Changing a nanobody against YjcQ protein

The target is YjcQ protein: MAKDDYFVLAYRILRYLYECFKAGEQAELEMFGPDALGINNGYWINLLESLVVEGYITGISFRSAVGRIHEAKVYGAKITQKGIEFLEDNSKMKKAAQFLRSVKETVPGL

The starting nanobody, numbered sequentially rather than by an antibody scheme: QVQLVESGGGMVQPGGSLRLSCAASGFILRLAIMSWVRRAPGKGPEWVSVISSLFGETSYADSVEGRFTISRDNAKNTLYLQMNSLKPEDTALYYCARRSRTGSFDGRIYWGQGTQVTVSS

Folding the sequences together gives this model.
Amino acid sequence: MAKDDYFVLAYRILRYLYECFKAGEQAELEMFGPDALGINNGYWINLLESLVVEGYITGISFRSAVGRIHEAKVYGAKITQKGIEFLEDNSKMKKAAQFLRSVKETVPGL
Amino acid sequence: QVQLVESGGGMVQPGGSLRLSCAASGFILRLAIMSWVRRAPGKGPEWVSVISSLFGETSYADSVEGRFTISRDNAKNTLYLQMNSLKPEDTALYYCARRSRTGSFDGRIYWGQGTQVTVSS
Repeated sequence: MAKDDYFVLAYRILRYLYECFKAGEQAELEMFGPDALGINNGYWINLLESLVVEGYITGISFRSAVGRIHEAKVYGAKITQKGIEFLEDNSKMKKAAQFLRSVKETVPGL
Repeated sequence: QVQLVESGGGMVQPGGSLRLSCAASGFILRLAIMSWVRRAPGKGPEWVSVISSLFGETSYADSVEGRFTISRDNAKNTLYLQMNSLKPEDTALYYCARRSRTGSFDGRIYWGQGTQVTVSS
């Protein structure tokens, strides 16, 4: 896997949102924004839209010019139960966690 | 109530080292973007370093890269700045800052009182 792999980035987003969920804290956009993930804005919007469409996260809407999505509005990003199940049980999420440990970009307490 | 308390400043000779600490209370440090900012005499605030993700990704101002290291201890809810190879131009009041930036938040920036670092022979 690479650092910009879809499942690695999905894991980072879902893990952050789940930690906020457990703490009862509102998620901060900059913690999972394009700069934090090291990706361009277009990929970031595609990633968020994919997670919303799959039902893993809520609290984000999208605006586009004709035929394109150019902007995401974050009202209060939250992980869903479906997202928690995906994060905790999915084999791709387990592989993403293993990858992040191997490159020493770990979250304390994983 | 959000509080940030810096410590570890002092007087040191050029080439010396210091470690600054920032004790945070009223929020979970690992869930926020944290930074160090400094104010040299007669100058405006200058960002020094930021730790910008749950996964501990960091960045530094060009003037300090390779010499300073930002880190955190999540169990102690404490942010650190390890400063090595100190120069007279690093003399400043150093602040720990919690940075919040979204349309969904009030945009508030929280600061400590600062800790003085003085580098002189």

All structures and binding effects here are computed, so they are plausible estimates and not measurements.

Problem 1. Each step alters the template, the best design so far, initially the starting nanobody. In CDR1, L31 rests against target Y16, E19, C20 and E25, and its backbone hydrogen-bonds to Y16. What does L to F at position 31 do?

Solution. The variant is a poorer predicted binder, with no reliable placement on the target. The site may be too tight for an aromatic ring.

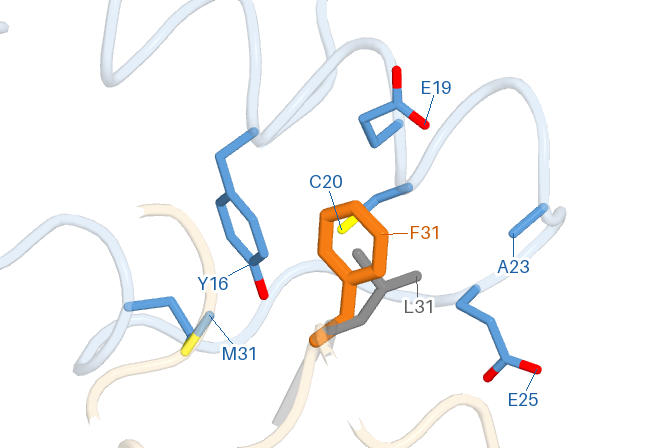
L to F at position 31, overlaid on the template's pose, with the old side chain gray, the new orange, and target residues including Y16, E19 and C20 blue. The close-ups each come from a single predicted structure, whose polar contacts are dashed; the text counts only contacts that most of the models share.

Problem 2. R98 in CDR3 forms a salt bridge with target E28. How does R to N at position 98 fare?

Solution. The calculation disfavors it and leaves the complex uncertain. Short, neutral asparagine cannot supply the charge pair, which probably explains the loss.

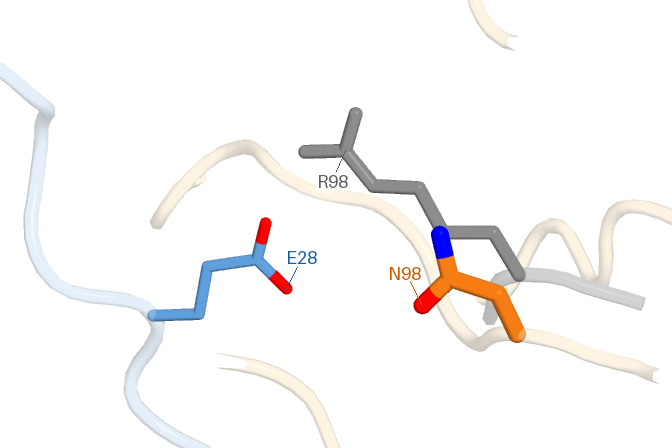
R to N at position 98, with target E28.

Problem 3. F55 in CDR2 nestles among target Y11, R12, R15, L100 and V107. What follows from F to L at position 55?

Solution. A poorer predicted binder results, without a dependable pose. Leucine is also hydrophobic, so the ring's size and flat face seem to matter.

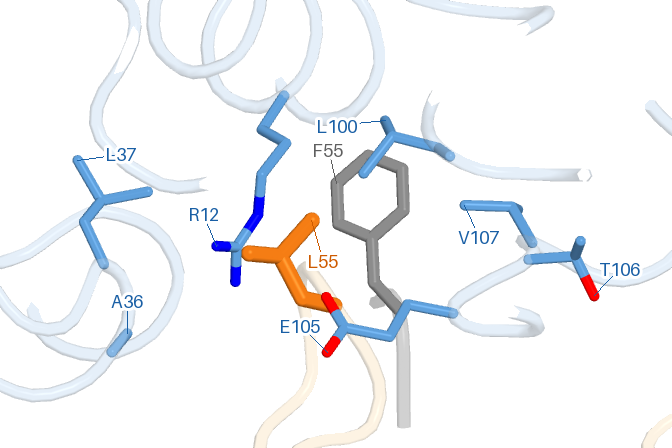
F to L at position 55, overlaid on the template's pose, near target R12, L100 and V107.

Problem 4. Binder L31 sits against the target patch around Y16, while T102 in CDR3 has no consistent partner. What about L to V at position 31 with T to R at position 102?

Solution. The pair is disfavored by the calculation, and its contacts are unclear. Valine may underfill a site suited to leucine, but either change could be responsible.

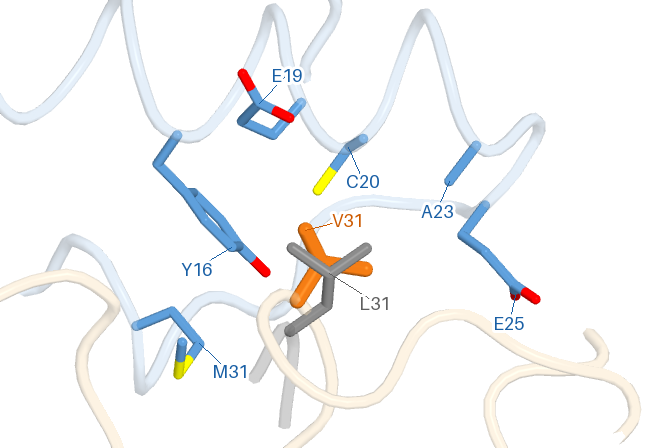
L to V at position 31, near target Y16, E19 and C20.

Problem 5. R30 in CDR1 makes a salt bridge to target E19. What is the effect of R to Y at position 30?

Solution. This is a poorer predicted binder that cannot be placed with confidence. Tyrosine can hydrogen-bond, but the target's glutamate probably prefers a positive partner.

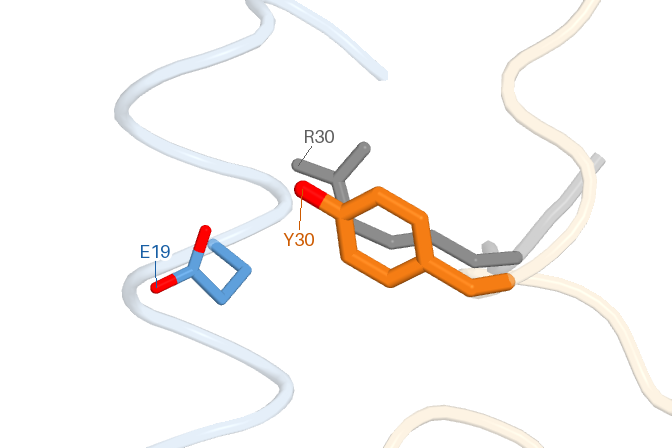
R to Y at position 30, with target E19.

Problem 6. In CDR1, I33 lies against target E30 and M31, and R30 pairs with target E19. What if I to Y at position 33 accompanies R to Y at position 30?

Solution. The calculation disfavors the combination, again giving no trustworthy pose. The change at 30 is disfavored alone, so the effect of Y33 remains unknown.

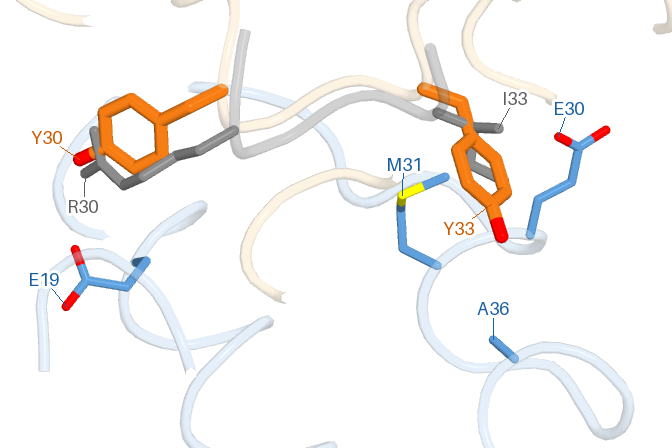
I to Y at position 33 and R to Y at position 30, near target E19, E30 and M31.

Problem 7. I28 in CDR1 grazes target A23. How does I to F at position 28 compare?

Solution. Predicted binding is about the same, and the template stays. The ring meets A23 more fully, but this contact apparently adds little.

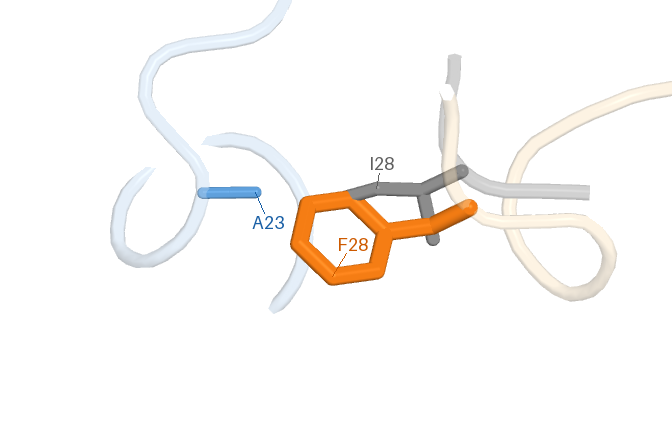
I to F at position 28, with target A23.

Problem 8. S100 in CDR3 makes no lasting contact with the target. What comes of S to K at position 100?

Solution. The variant is a far better predicted binder and becomes the template. K100 only brushes target E28, but binder R101 now leans on target L29, their backbones hydrogen-bonding, and binder T102 meets target Q26. Positive charge near this acidic stretch may help the whole loop settle.

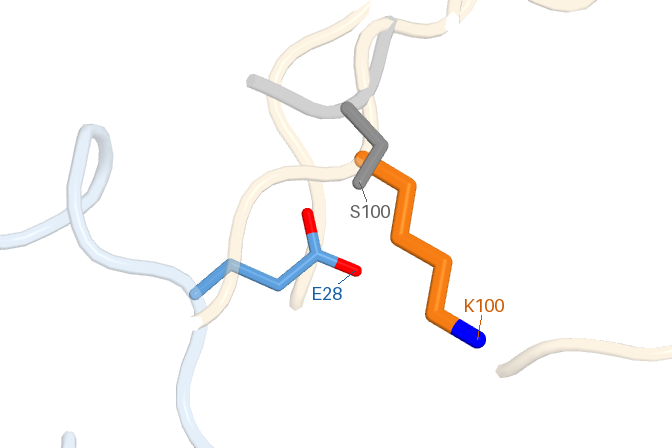
S to K at position 100, with target E28.

Problem 9. Binder I33 contacts target E30 and M31, and E57 in CDR2 forms a salt bridge with target R12. What do I to L at position 33 and E to D at position 57 do together?

Solution. They are favored by the calculation, and both enter the template. L33 lightly touches target E28, E30 and M31, while D57 keeps the bridge with a shorter side chain. These contacts do not explain the gain, and neither change is tested alone.

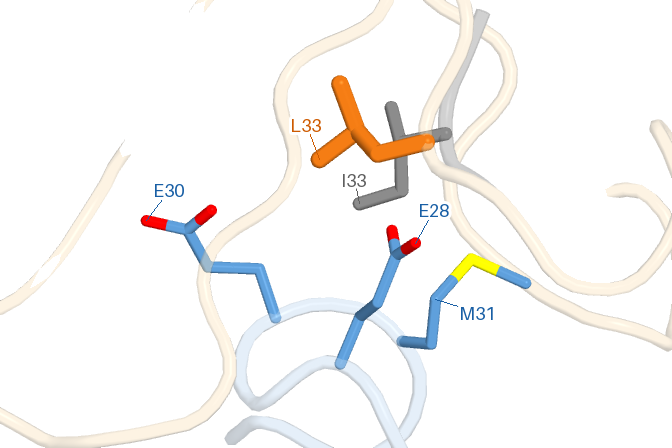
I to L at position 33, near target E28, E30 and M31.

Problem 10. S53 in CDR2 skims target R12 and M31. S104 in CDR3 hydrogen-bonds to the backbone of target V74, a strand residue. How do S to D at position 53 and S to D at position 104 fare?

Solution. They make a poorer predicted binder. Yet D53 gains a salt bridge to R12 and D104 keeps the bonds to V74, so the contacts offer no explanation. Stripping water from either new charge may be costly.

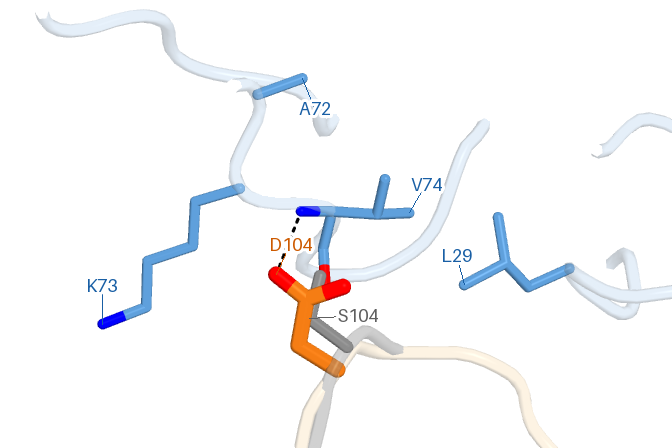
S to D at position 104, near target A72, K73 and V74.

Problem 11. L54 in CDR2 presses against R15 and Y16 on a target helix. What happens with L to V at position 54?

Solution. The calculation strongly disfavors it. V54 keeps Y16 but loses R15, suggesting that leucine's extra reach matters.

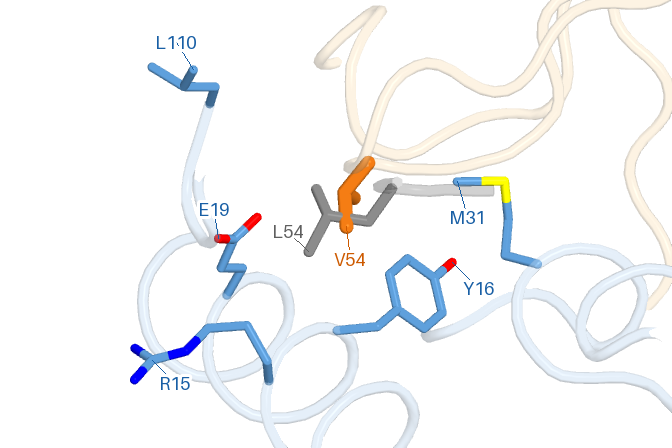
L to V at position 54, near target R15 and Y16.

Problem 12. Binder L54 covers target R15 and Y16, and binder F55 contacts target Y11, R12, R15 and L100. What results from L to W at position 54 with F to V at position 55?

Solution. The variant is a poorer predicted binder. W54 keeps leucine's partners and adds target E19, but V55 only grazes target R12, K104 and V107. Losing the ring at 55 is a plausible cause, given step 3, though tryptophan may contribute.

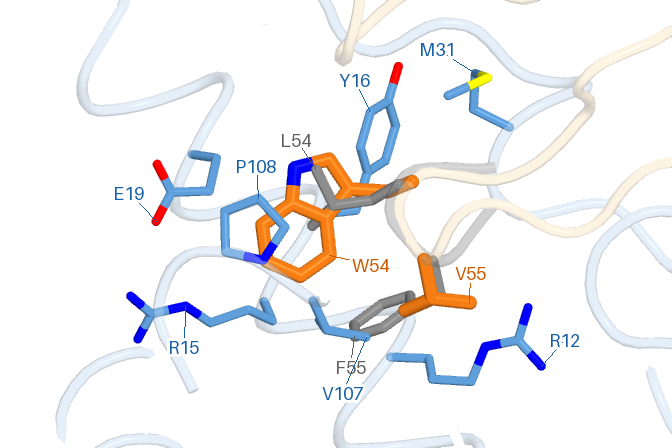
L to W at position 54 and F to V at position 55, near target R12, R15, Y16 and E19.

Problem 13. R99 in CDR3 has a salt bridge with target E30. What does R to K at position 99 do?

Solution. It gives a far poorer predicted binder with no reliable pose. Since the charge is preserved, arginine's reach and its forked hydrogen-bonding tip are probably important.

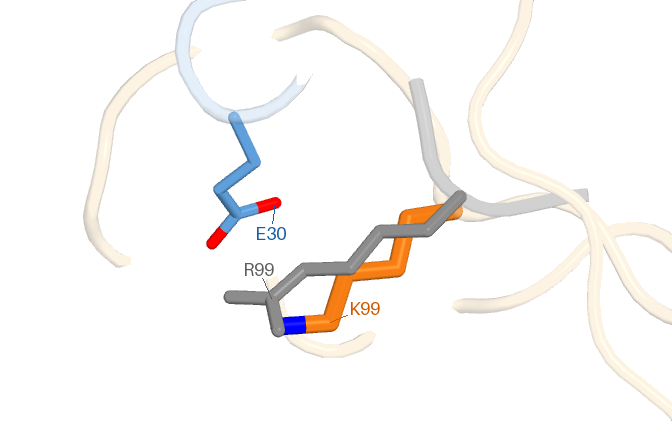
R to K at position 99, overlaid on the template's pose, with target E30.

Problem 14. Binder R30 pairs with target E19, and S52 in CDR2 lightly contacts target E30, M31 and A36. How does R to F at position 30 fare alongside S to G at position 52?

Solution. This step is heavily disfavored by the calculation. F30 merely brushes target E19 and M31, and G52 retains only faint contact with M31. The lost salt bridge fits step 5, although glycine may also loosen CDR2.

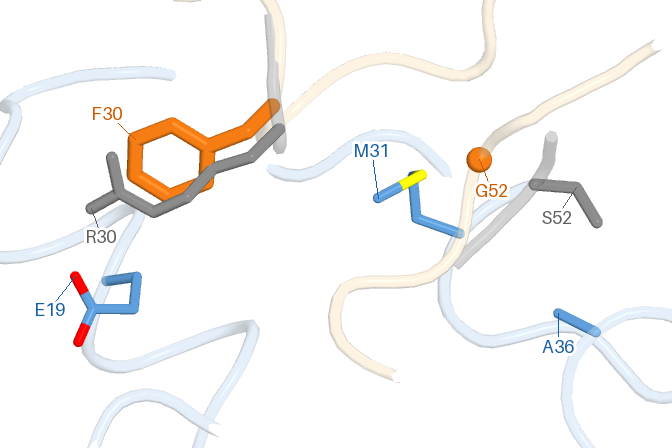
R to F at position 30 and S to G at position 52, near target E19, M31 and A36.

Problem 15. Binder S52 sits just within reach of target E30, M31 and A36. What about S to K at position 52?

Solution. The calculation strongly favors it, and it joins the template. K52 lies along target D35 and A36 and forms a salt bridge with D35, probably profiting from an acid that serine cannot reach. Binder L33 and K100 settle against target M31 and E28 respectively, while binder R101 loses its bridge to target E30.

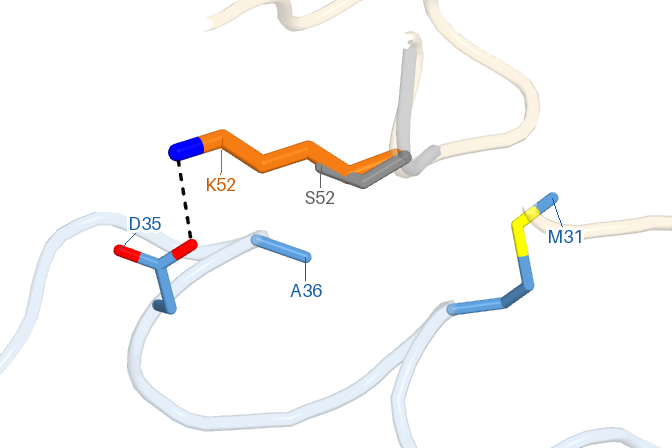
S to K at position 52, near target M31, D35 and A36.

Problem 16. In CDR3, T102 rests on target Q26, and G103 skims target L29 and V74. What follows from T to I at position 102 with G to E at position 103?

Solution. The calculation is essentially indifferent, so the template stands. I102 contacts target Q26 and E28, and E103 meets target Y75. Binder K52 gains a hydrogen bond to the target's D35 backbone, and binder R101 engages target L29 and E30, but binder K100 loses its packing against E28. The additional contacts bring no clear predicted benefit.

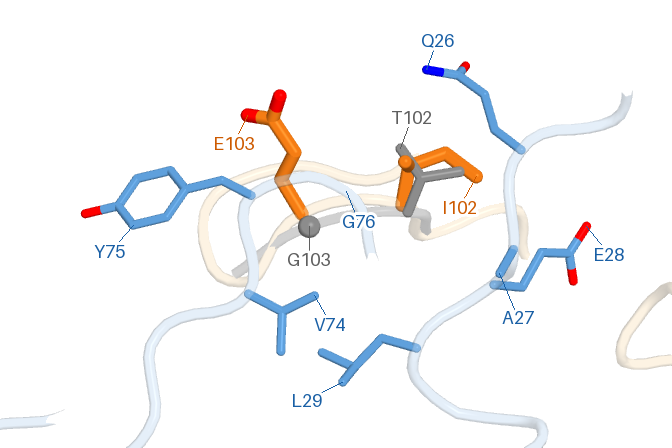
T to I at position 102 and G to E at position 103, near target Q26, E28 and Y75.

The best design carries I to L at position 33, S to K at position 52, E to D at position 57 and S to K at position 100. It is a far better predicted binder than the start, with a confidently modelled interface.

Its sequence: QVQLVESGGGMVQPGGSLRLSCAASGFILRLALMSWVRRAPGKGPEWVSVIKSLFGDTSYADSVEGRFTISRDNAKNTLYLQMNSLKPEDTALYYCARRKRTGSFDGRIYWGQGTQVTVSS

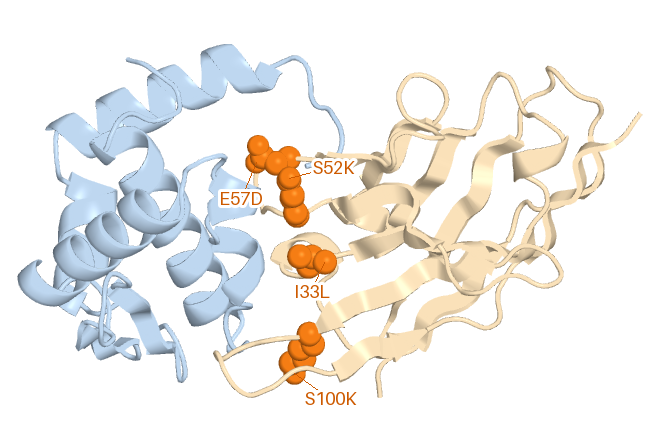
The final complex, with the target pale blue, the binder pale orange and side chains differing from the start as orange spheres.

The predictions favor a binder that meets this target's acids with long, positive side chains: R30 for E19, K52 for D35, R98 and K100 near E28, and R99, specifically arginine, for E30. Target R12 takes an acidic partner, D57, favored together with L33 beside target M31. Binder L31, L54 and aromatic F55 cover the helical surface around target Y11 to C20, while binder R101 and S104 hydrogen-bond to the target backbone at L29 and V74.

The predictions argue against neutral replacements at binder positions 30 and 98, lysine at 99, phenylalanine at 31, smaller side chains at 54 or 55, and paired aspartates at 53 and 104.